# Building a Minibinder Interface on a DUF309 Domain Protein

The target is the DUF309 domain-containing protein from Deinococcus.

Target sequence: MRTELREGARLFNEGRYWEAHEAWEAFWRTATGNERIYVQSLILLAAALHKRWVHGRLTRRNYEKALRYLSALPDEFDGVRLQVLAREVEEALEDCRVRPRLPLLPEHGDS

Starting binder, a minibinder of 86 residues: SSLLSFLFAKFDREMFEFFREVHRKDPKGFRKYIKEHHRMLREQLRKAAAASGGSEADEAELQQDLDMLDHKFDMMEDYIEEEAKQ

The two are predicted to dock like this:
């Protein structure tokens, strides 16, 4: 996996949603295919959480856009069960104590 | 990479600084200015995509670029308004 994807995931898990989206944007600019769709969905999920908890506004536009991108991907992508992630983010939009998590596994896995 | 990716990566700080100054000088008009600029850039993206053909892949890429542009403007607007509450 790209270093930017892992850095964004680490920041996301720490609740640093602005920084996570910036790391993922660097990857998004040159990504193609399903990797681009995947990282765009992550950016939009982070944007939704940032808006909710940093600016105190609950809108579902970014979350709903992210769901559309996720639906174009396999159920599991990059070691992430996408519908589980989407449910965790939805719960986190309603409850600040819910912390959605992305795996931080090394890229080991015998390819 | 898209026209949006190039523009935002290159001018991100300049666009923030421009709209920060717009907000400082005319806070009541800020939202109108930012919406008009956003609309102009959306139109530029649509025109560039139309010039490139019109395949389903091109239209999907255009939609991805429009969604990213909308996200960047939304975050910029929120950031500047929150910063101004300080």
């Amino acid at each position: 996996m790209r270093t930017e994807l892992r850095e964004g995931a680490r920041l996301f898990n720490e609740g640093r949603y602005w920084e996570a989206h910036e790391a993922w944007e660097a990857f998004w600019r040159t990504a193609t295919g399903n990797e681009r769709i995947y990282v765009q969905s992550l950016i939009l999920l982070a944007a939704a959480l940032h808006k909710r908890w940093v600016h105190g506004r609950l809108t579902r536009r970014n979350y709903e856009k992210a769901l559309r991108y996720l639906s174009a991907l396999p159920d599991e992508f990059d070691g992430v069960r996408l519908q589980v992630l989407a449910r965790e983010v939805e719960e986190a939009l309603e409850d600040c104590r819910v912390r959605p998590r992305l795996p931080l596994l090394p890229e080991h896995g015998d390819s | 990479s898209s026209l949006l990716s190039f523009l935002f990566a290159k001018f991100d700080r300049e666009m923030f600084e421009f709209f920060r100054e717009v907000h400082r000088k005319d806070p009541k008009g800020f939202r109108k200015y930012i919406k008009e600029h956003h609309r102009m850039l959306r139109e530029q993206l649509r025109k560039a995509a139309a010039a490139s053909g019109g395949s389903e892949a091109d239209e999907a890429e255009l939609q991805q670029d429009l969604d990213m542009l909308d996200h960047k403007f939304d975050m910029m607007e929120d950031y500047i308004e929150e910063e101004a509450k300080q």

Everything said here about structure and binding is computed; none of it has been measured.

## Round 1: F16Q + Q64E + M68S

If F16Q + Q64E + M68S is made, the binder is predicted to bind the target far worse. In the starting design, F16 on helix 2 packs against the target's W18, and M68 on helix 4 rests on target W28 and I43. Q64, a turn before M68, hydrogen-bonds to target R36 and packs on target Q40 and Y69. The variant has no reliable modelled pose, so its new contacts can't be read. A likely factor is the loss of two nonpolar side chains from a greasy surface, though the three substitutions can't be separated. The starting design remains the running best.

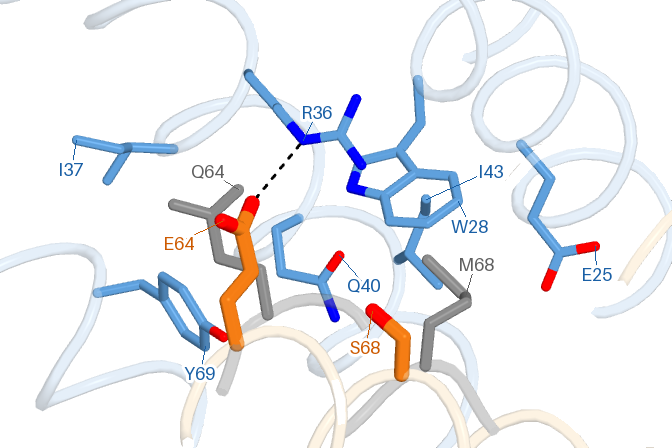
Q64E and M68S near target residues W28, R36, Q40, I43 and Y69, with the old side chain in gray, the new one in orange and the target's residues in blue. Throughout, dashed lines are the polar contacts of just the one model drawn; the text goes by what most predictions agree on, which may be fewer bonds.

## Round 2: D67E + D78Y + E81L

Honestly, the D67E + D78Y + E81L mutant looks like a large step backward in the predictions. All three positions are on helix 4. In the running best, D67 forms a salt bridge with target K65 and a hydrogen bond to target Y69, while D78 pairs with target K51 and R57 and packs on target H55. E81 has no steady contact. Again the model gives no trustworthy pose. D78Y removes a negative charge from beside two positive target residues, which may hurt; D67E keeps its charge on a longer side chain, and its share is unclear. None of the three is kept.

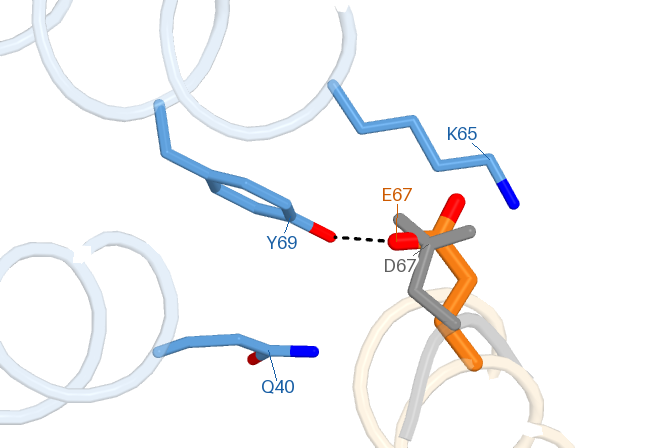
D67E near target residues Q40, K65 and Y69.

## Round 3: F8L + H71M + M75L

The F8L + H71M + M75L variant looks like a better binder than the running best, by prediction. F8 on helix 1 makes no steady contact, whereas L8 packs on target W28 and R29 and its backbone hydrogen-bonds to R29. On helix 4, H71 touches target H21 and I43; M71 keeps both and adds L44 and A47. L75 stays on target W18 and H21 but exchanges H50 for A47. The gain plausibly reflects more nonpolar contact overall, with no way to rank the three. All of them carry forward into the new running best.

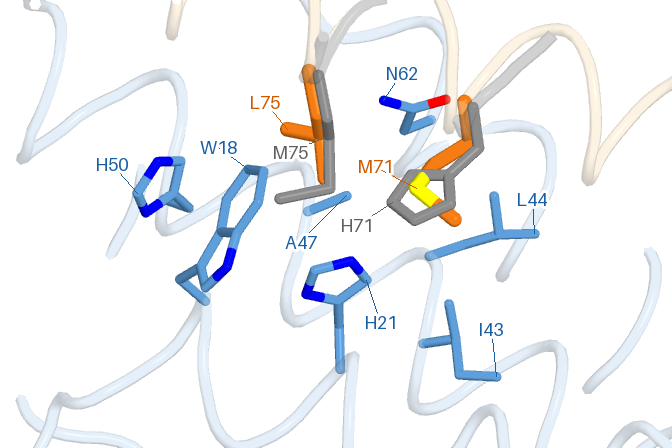
H71M and M75L near target residues W18, H21, I43, L44 and A47.

## Round 4: S5N + A9D + Y79Q

If S5N + A9D + Y79Q is made, the binder is expected to bind the target better. Helix 1 supplies the new contacts: N5 packs on target R29, where S5 has no steady contact, and D9 forms a salt bridge with that same arginine, which A9 only grazes. On helix 4, Y79 packs on target W18, but Q79 makes only slight contact there. An acidic side chain facing an arginine is a natural match, so D9 may outweigh the loss at 79, although the trio is untested in parts. All three substitutions join the running best.

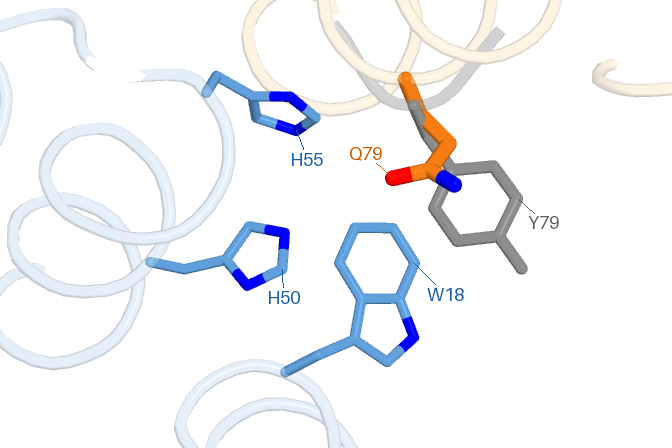
Y79Q near target residues W18, H50 and H55.

## Round 5: L8D + D65W + E81F + E82Y

Honestly, the L8D + D65W + E81F + E82Y mutant looks like a wash in the predictions. L8 now packs on target E25, W28 and R29; D8 hardly meets R29. D65 gives up a salt bridge with target R36 as W65 moves onto target W28, and F81 loses E81's salt bridge with target R57. Y82 keeps E82's packing on target H55 and adds V54. D9's salt bridge with R29 also disappears. The new aromatic contacts may offset the lost charge pairs, but the contacts don't settle it. The running best stands unchanged.

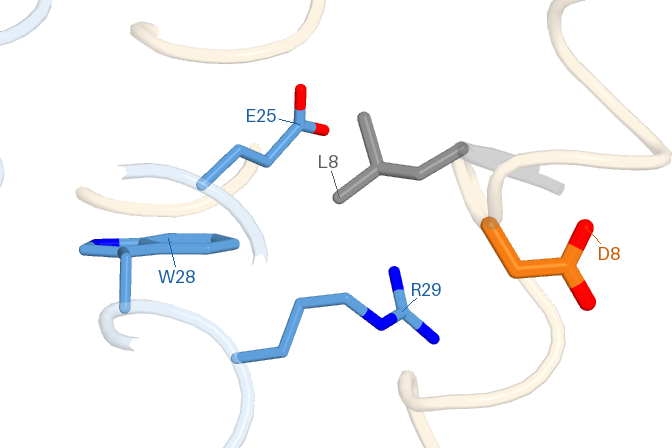
L8D near target residues E25, W28 and R29.

## Round 6: L8Y + M68F + D74R + E82Q

The L8Y + M68F + D74R + E82Q variant looks like a far worse binder than the running best, as modelled. Y8 keeps target E25 and R29 but loses W28. F68 holds W28, adds E25 and leaves I43. Further along helix 4, D74 has a salt bridge with target K51 and a hydrogen bond to target N62; R74 instead lies near target R61, positive beside positive. Q82 still packs on target H55. The charge reversal at 74 is a plausible cause, though three other changes accompany it. Nothing is carried forward.

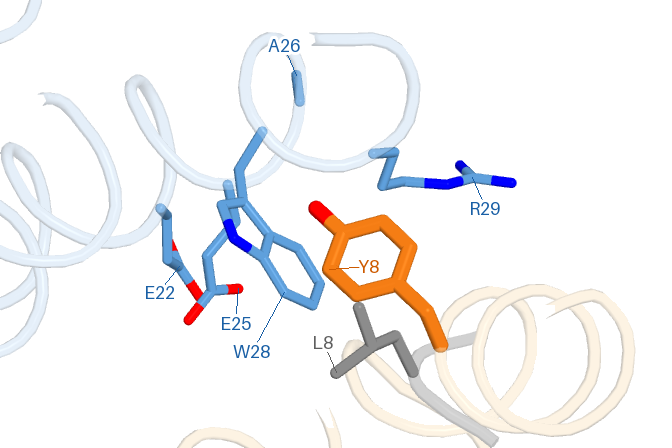
L8Y near target residues E25, W28 and R29.

## Round 7: E61S + E77R + E82D

If E61S + E77R + E82D is made, the binder is predicted to bind the target about equally well. All three residues are on helix 4. Position 61 has no steady target contact before or after. E77 has none either, while R77 comes near target K51, an unhelpful pairing of like charges. At 82, the shorter aspartate keeps the packing on target H55 and adds a hydrogen bond to it. That small gain may balance the repulsion at 77. The running best is retained.

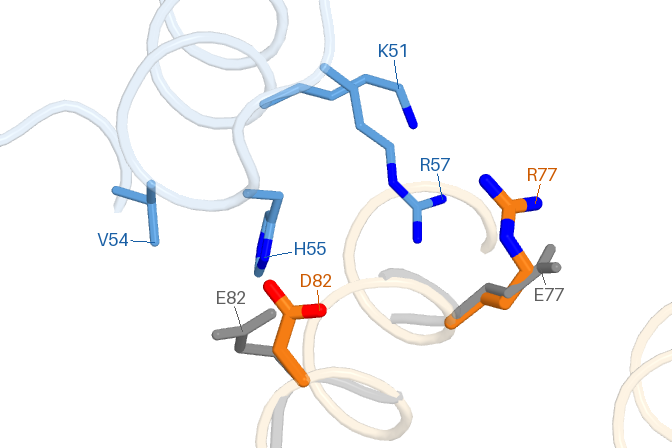
E82D and E77R near target residues K51, V54, H55 and R57.

## Round 8: N5S + K47A + S52R + E82D

Honestly, the N5S + K47A + S52R + E82D mutant looks like another wash, by prediction. S5 only brushes target R29, on which N5 packs. Positions 47 and 52, on helix 3, have no steady contact with the target in either version. D82 again hydrogen-bonds to target H55, and here it also forms a salt bridge with target R57. The weaker contact at 5 and the stronger one at 82 may cancel. The running best keeps its own residues.

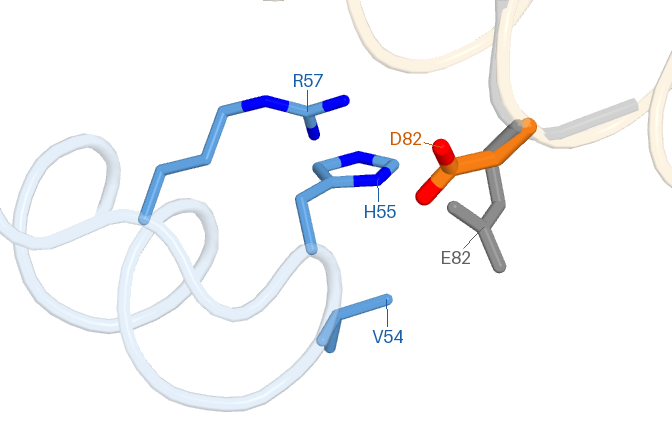
E82D near target residues V54, H55 and R57.

## Round 9: D9N + R31Q + Q64F

The D9N + R31Q + Q64F variant looks like a worse binder than the running best in the computed ranking. N9 replaces D9's salt bridge with target R29 by a hydrogen bond. R31 on helix 3 lies near target R57, and Q31 removes that clash of like charges. F64 packs on target R36, I37, Q40 and Y69 and keeps its backbone hydrogen bond to Q40, but loses the side chain's hydrogen bond to R36. More surface contact evidently doesn't compensate, perhaps because polar partners at 9 and 64 are weakened together. The running best stays.

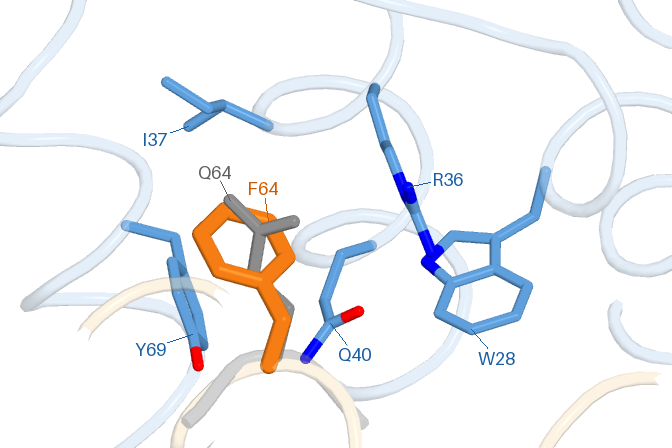
Q64F near target residues R36, I37, Q40 and Y69.

## Round 10: N5D + Q64E + D78A + E82D

If N5D + Q64E + D78A + E82D is made, the binder is expected to bind the target about as well as before. Two acids are gained at useful places: D5 forms a salt bridge with target R29, and E64 forms one with target R36 while keeping its contacts with Q40 and Y69. A78 gives up D78's salt bridge with target K51 but still packs on target H55, to which D82 hydrogen-bonds. The charge pairs gained and lost may roughly balance. The running best is not replaced.

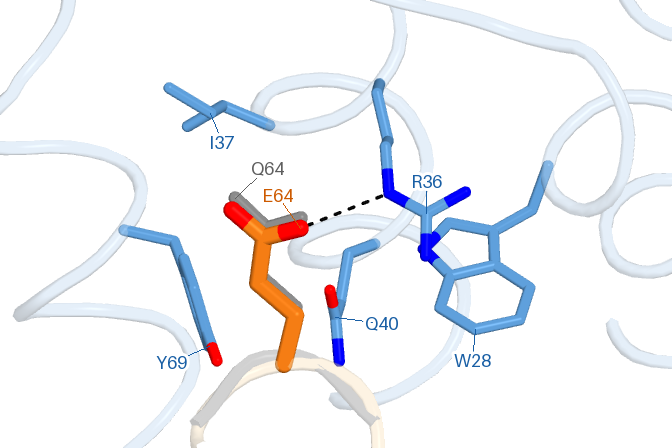
Q64E near target residues R36, I37, Q40 and Y69.

## Round 11: F16Y + D65I + D74Y

Honestly, the F16Y + D65I + D74Y mutant looks like a step backward in the predictions. Y16 still packs on target W18. I65 loses D65's salt bridge with target R36 and scarcely reaches W28. Y74 leaves target K51 and N62 for R61, where it packs and hydrogen-bonds. Two acidic side chains that faced basic target residues are gone, a reasonable explanation for the decline. The substitutions are dropped.

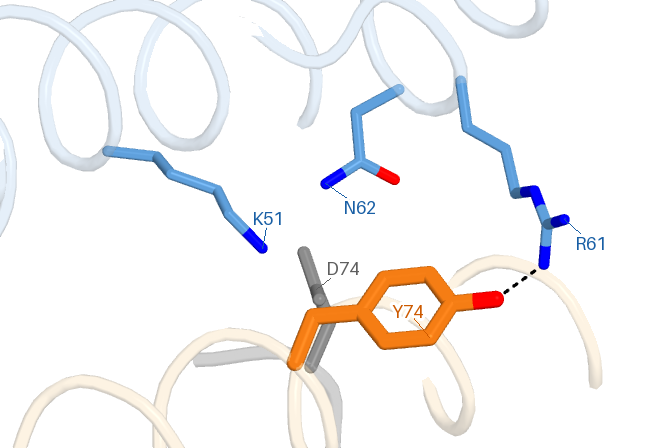
D74Y near target residues K51, R61 and N62.

## Round 12: L8N + Q63F + D74W

The L8N + Q63F + D74W variant looks like a far worse binder than the running best, according to the model. N8 hardly touches target R29 and loses L8's packing on E25 and W28. Position 63, on helix 4, has only marginal contact with target Y69 either way. W74 packs on target R61 and N62 but, being uncharged, can't replace D74's salt bridge with K51. Losses at 8 and 74 together probably matter, in unknown proportion. The running best continues.

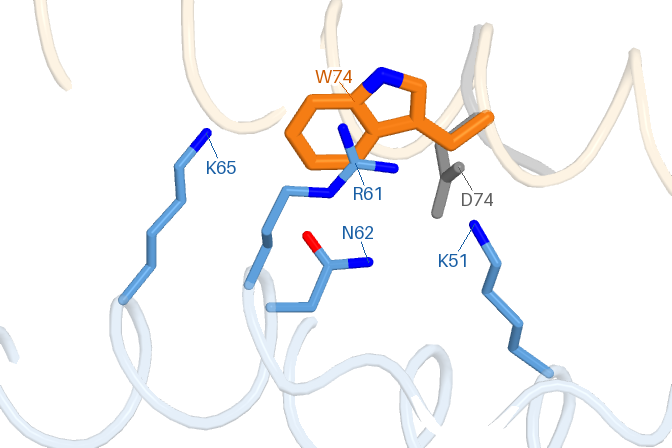
D74W near target residues K51, R61, N62 and K65.

## Round 13: K72R + D78P + E82D

If K72R + D78P + E82D is made, the binder is predicted to bind the target about equally well. On helix 4, R72 preserves K72's salt bridge with target E25, though it also comes near target R29. P78 keeps the packing on target H55 without D78's salt bridge to K51, and D82 adds its hydrogen bond to H55. Retaining the positive charge at 72 may help explain the small net effect. None of these changes is adopted.

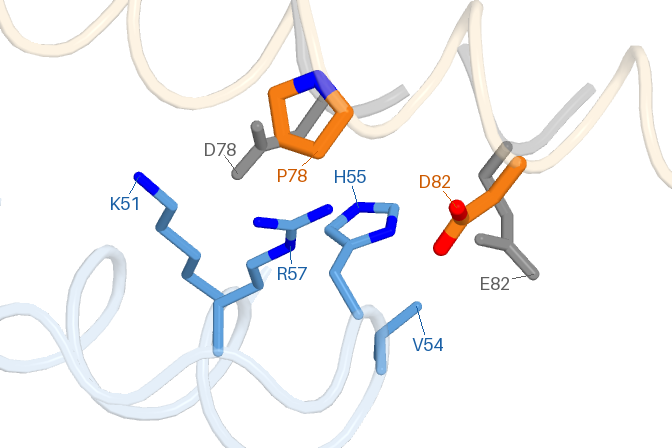
D78P and E82D near target residues K51, V54, H55 and R57.

## Round 14: D9W + L75K + E82N

Honestly, the D9W + L75K + E82N mutant looks like a step backward, as computed. W9 has no steady contact, so D9's salt bridge with target R29 vanishes. K75 still packs on target W18 and H21 and hydrogen-bonds to H21, but leaves A47. N82 packs on target H55 as E82 does. Losing a charge pair at 9 and placing a charge in a largely nonpolar spot at 75 are both plausible costs. The running best holds.

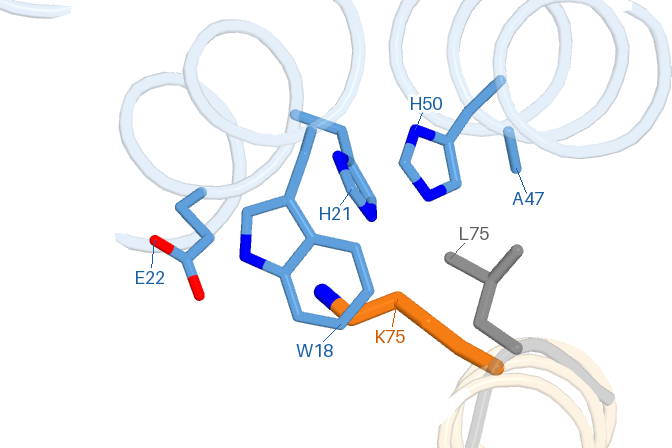
L75K near target residues W18, H21, A47 and H50.

## Round 15: M68R + K72Y + D78Q

The M68R + K72Y + D78Q variant looks like a far worse binder than the running best, by prediction. M68 packs on target W28 and I43, K72 pairs with target E25, and D78 pairs with target K51. The variant's pose is too uncertain to show what replaces those contacts. A charged arginine suits the greasy spot at 68 poorly, and the other two substitutions remove charges that have partners, so any of the three could contribute. All are left behind.

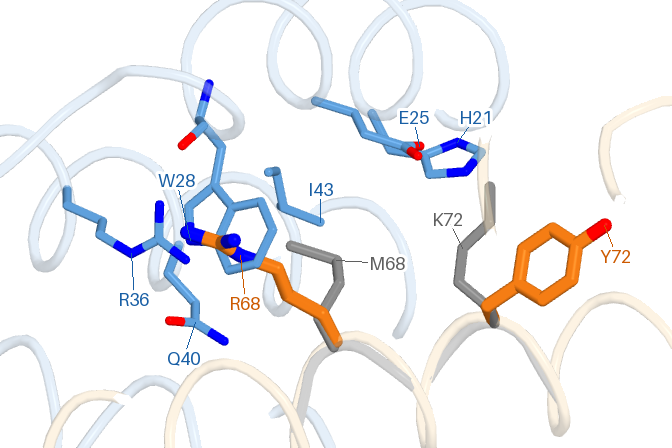
M68R and K72Y, laid onto the earlier design's pose, near target residues E25, W28, R36 and I43.

## Round 16: E17P + E59L + D78A + E82H

If E17P + E59L + D78A + E82H is made, the binder is expected to bind the target better. Positions 17 on helix 2 and 59 on helix 4 have no steady target contact before or after. A78 loses the salt bridge with target K51 but keeps H55. H82 packs on target V54 as well as H55, and nearby Q79 now packs on target W18 and hydrogen-bonds to H55. The wider contact around H55 may help, but the contacts can't show what P17 and L59 contribute. All four substitutions enter the running best.

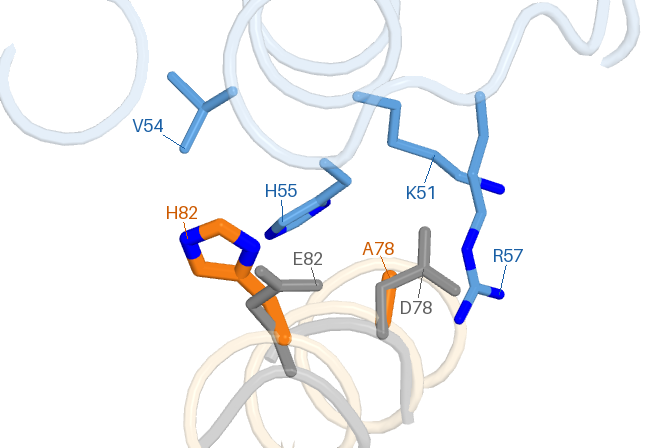
D78A and E82H near target residues K51, V54, H55 and R57.

## Round 17: L4W + L8T + Q79L

Honestly, the L4W + L8T + Q79L mutant looks like a step backward in the predictions. On helix 1, W4 packs on target W28 just as L4 does, while T8 keeps R29 but loses E25 and W28. On helix 4, L79 packs on target W18 and H55 without Q79's hydrogen bond to H55. The smaller, more polar threonine probably gives up useful nonpolar contact, though it doesn't act alone. The running best is unchanged.

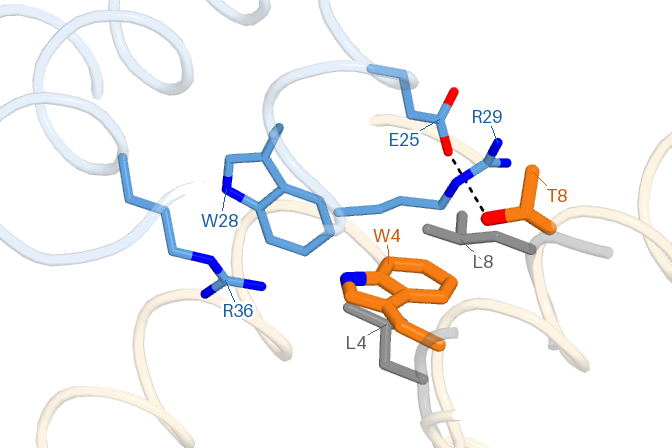
L8T and L4W near target residues E25, W28 and R29.

## Round 18: L4F + L8M + F16L + Q64E

The L4F + L8M + F16L + Q64E variant looks like a worse binder than the running best, as modelled. F4 still packs on target W28, but M8 and L16 have no steady contact, so L8's packing on E25, W28 and R29 and F16's on W18 are both lost. E64 again forms a salt bridge with target R36. One added charge pair seems unable to repay two lost nonpolar contacts. The running best remains in place.

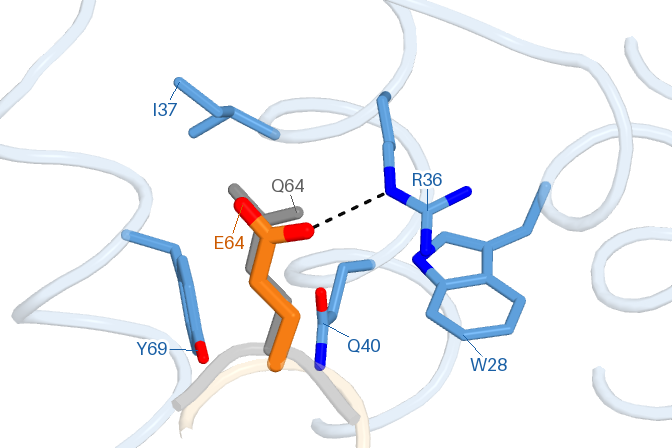
Q64E near target residues R36, I37, Q40 and Y69.

## Round 19: L8F + D12L + Q64M

If L8F + D12L + Q64M is made, the binder is predicted to bind the target worse. F8 matches L8's contacts with target E25, W28 and R29. D12, in a loop, lies near target E22, and L12 removes that like-charge pairing. M64 packs on target R36, I37, Q40 and Y69 but lacks Q64's side-chain hydrogen bond to R36, and neighboring D65 loses its salt bridge with R36. Weaker polar pairing around R36 may explain the result. The running best stays as it was.

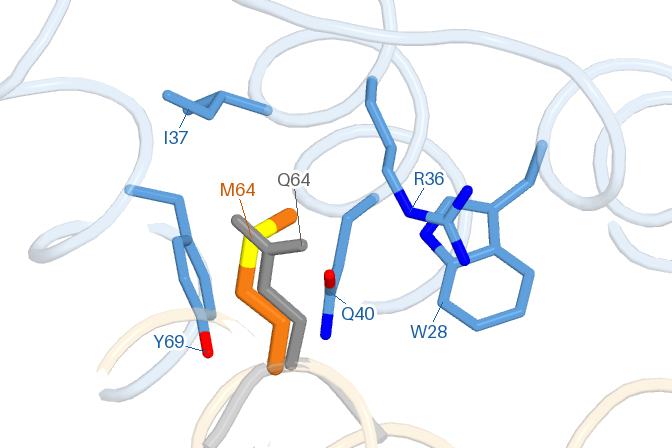
Q64M near target residues R36, I37, Q40 and Y69.

## The final design

The overall best is the design from round 16, predicted to be far better than the starting binder.

Final binder sequence: SSLLNFLLDKFDREMFPFFREVHRKDPKGFRKYIKEHHRMLREQLRKAAAASGGSEADLAELQQDLDMLDMKFDLMEAQIEHEAKQ

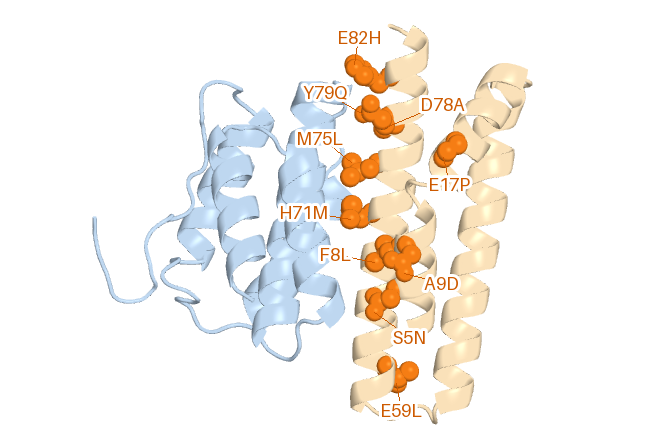
The whole final complex, with the target in pale blue, the binder in pale orange and the side chains that differ from the start as orange spheres.

## What this target wants from a binder

The predictions favor a nonpolar strip edged with charge. Helix 4 carries most of it. M68, M71 and L75 lie along target W28, I43, H21, A47 and W18, and call for flexible nonpolar side chains; serine, phenylalanine and arginine at 68 all appear in far weaker variants, and lysine at 75 in a weaker one. F16 adds contact with W18, and its three replacements all come with losses.

Around that strip, the target's basic residues favor acids: D9 facing R29, D65 facing R36, D67 and D70 facing K65, and D74 facing K51. Arginine, tyrosine and tryptophan at 74 all accompany declines. K72 suits E25, and arginine there is tolerated. These charges aren't equally strict, since a variant with tryptophan at 65 holds level.

At 64, glutamine is the safest choice: phenylalanine and methionine lose its bond to R36, while glutamate gives mixed results. Leucine at 8 has the best support, though aspartate there appears in a variant that breaks even. Near H55, alanine at 78 and histidine at 82 belong to the best design, and aspartate at 82 is repeatedly neutral.

What to avoid is a positive charge near R61 or K51, a polar or charged residue at 68, and aromatic bulk that costs a salt bridge. Because every round combines substitutions, these remain leanings at single positions, not proofs.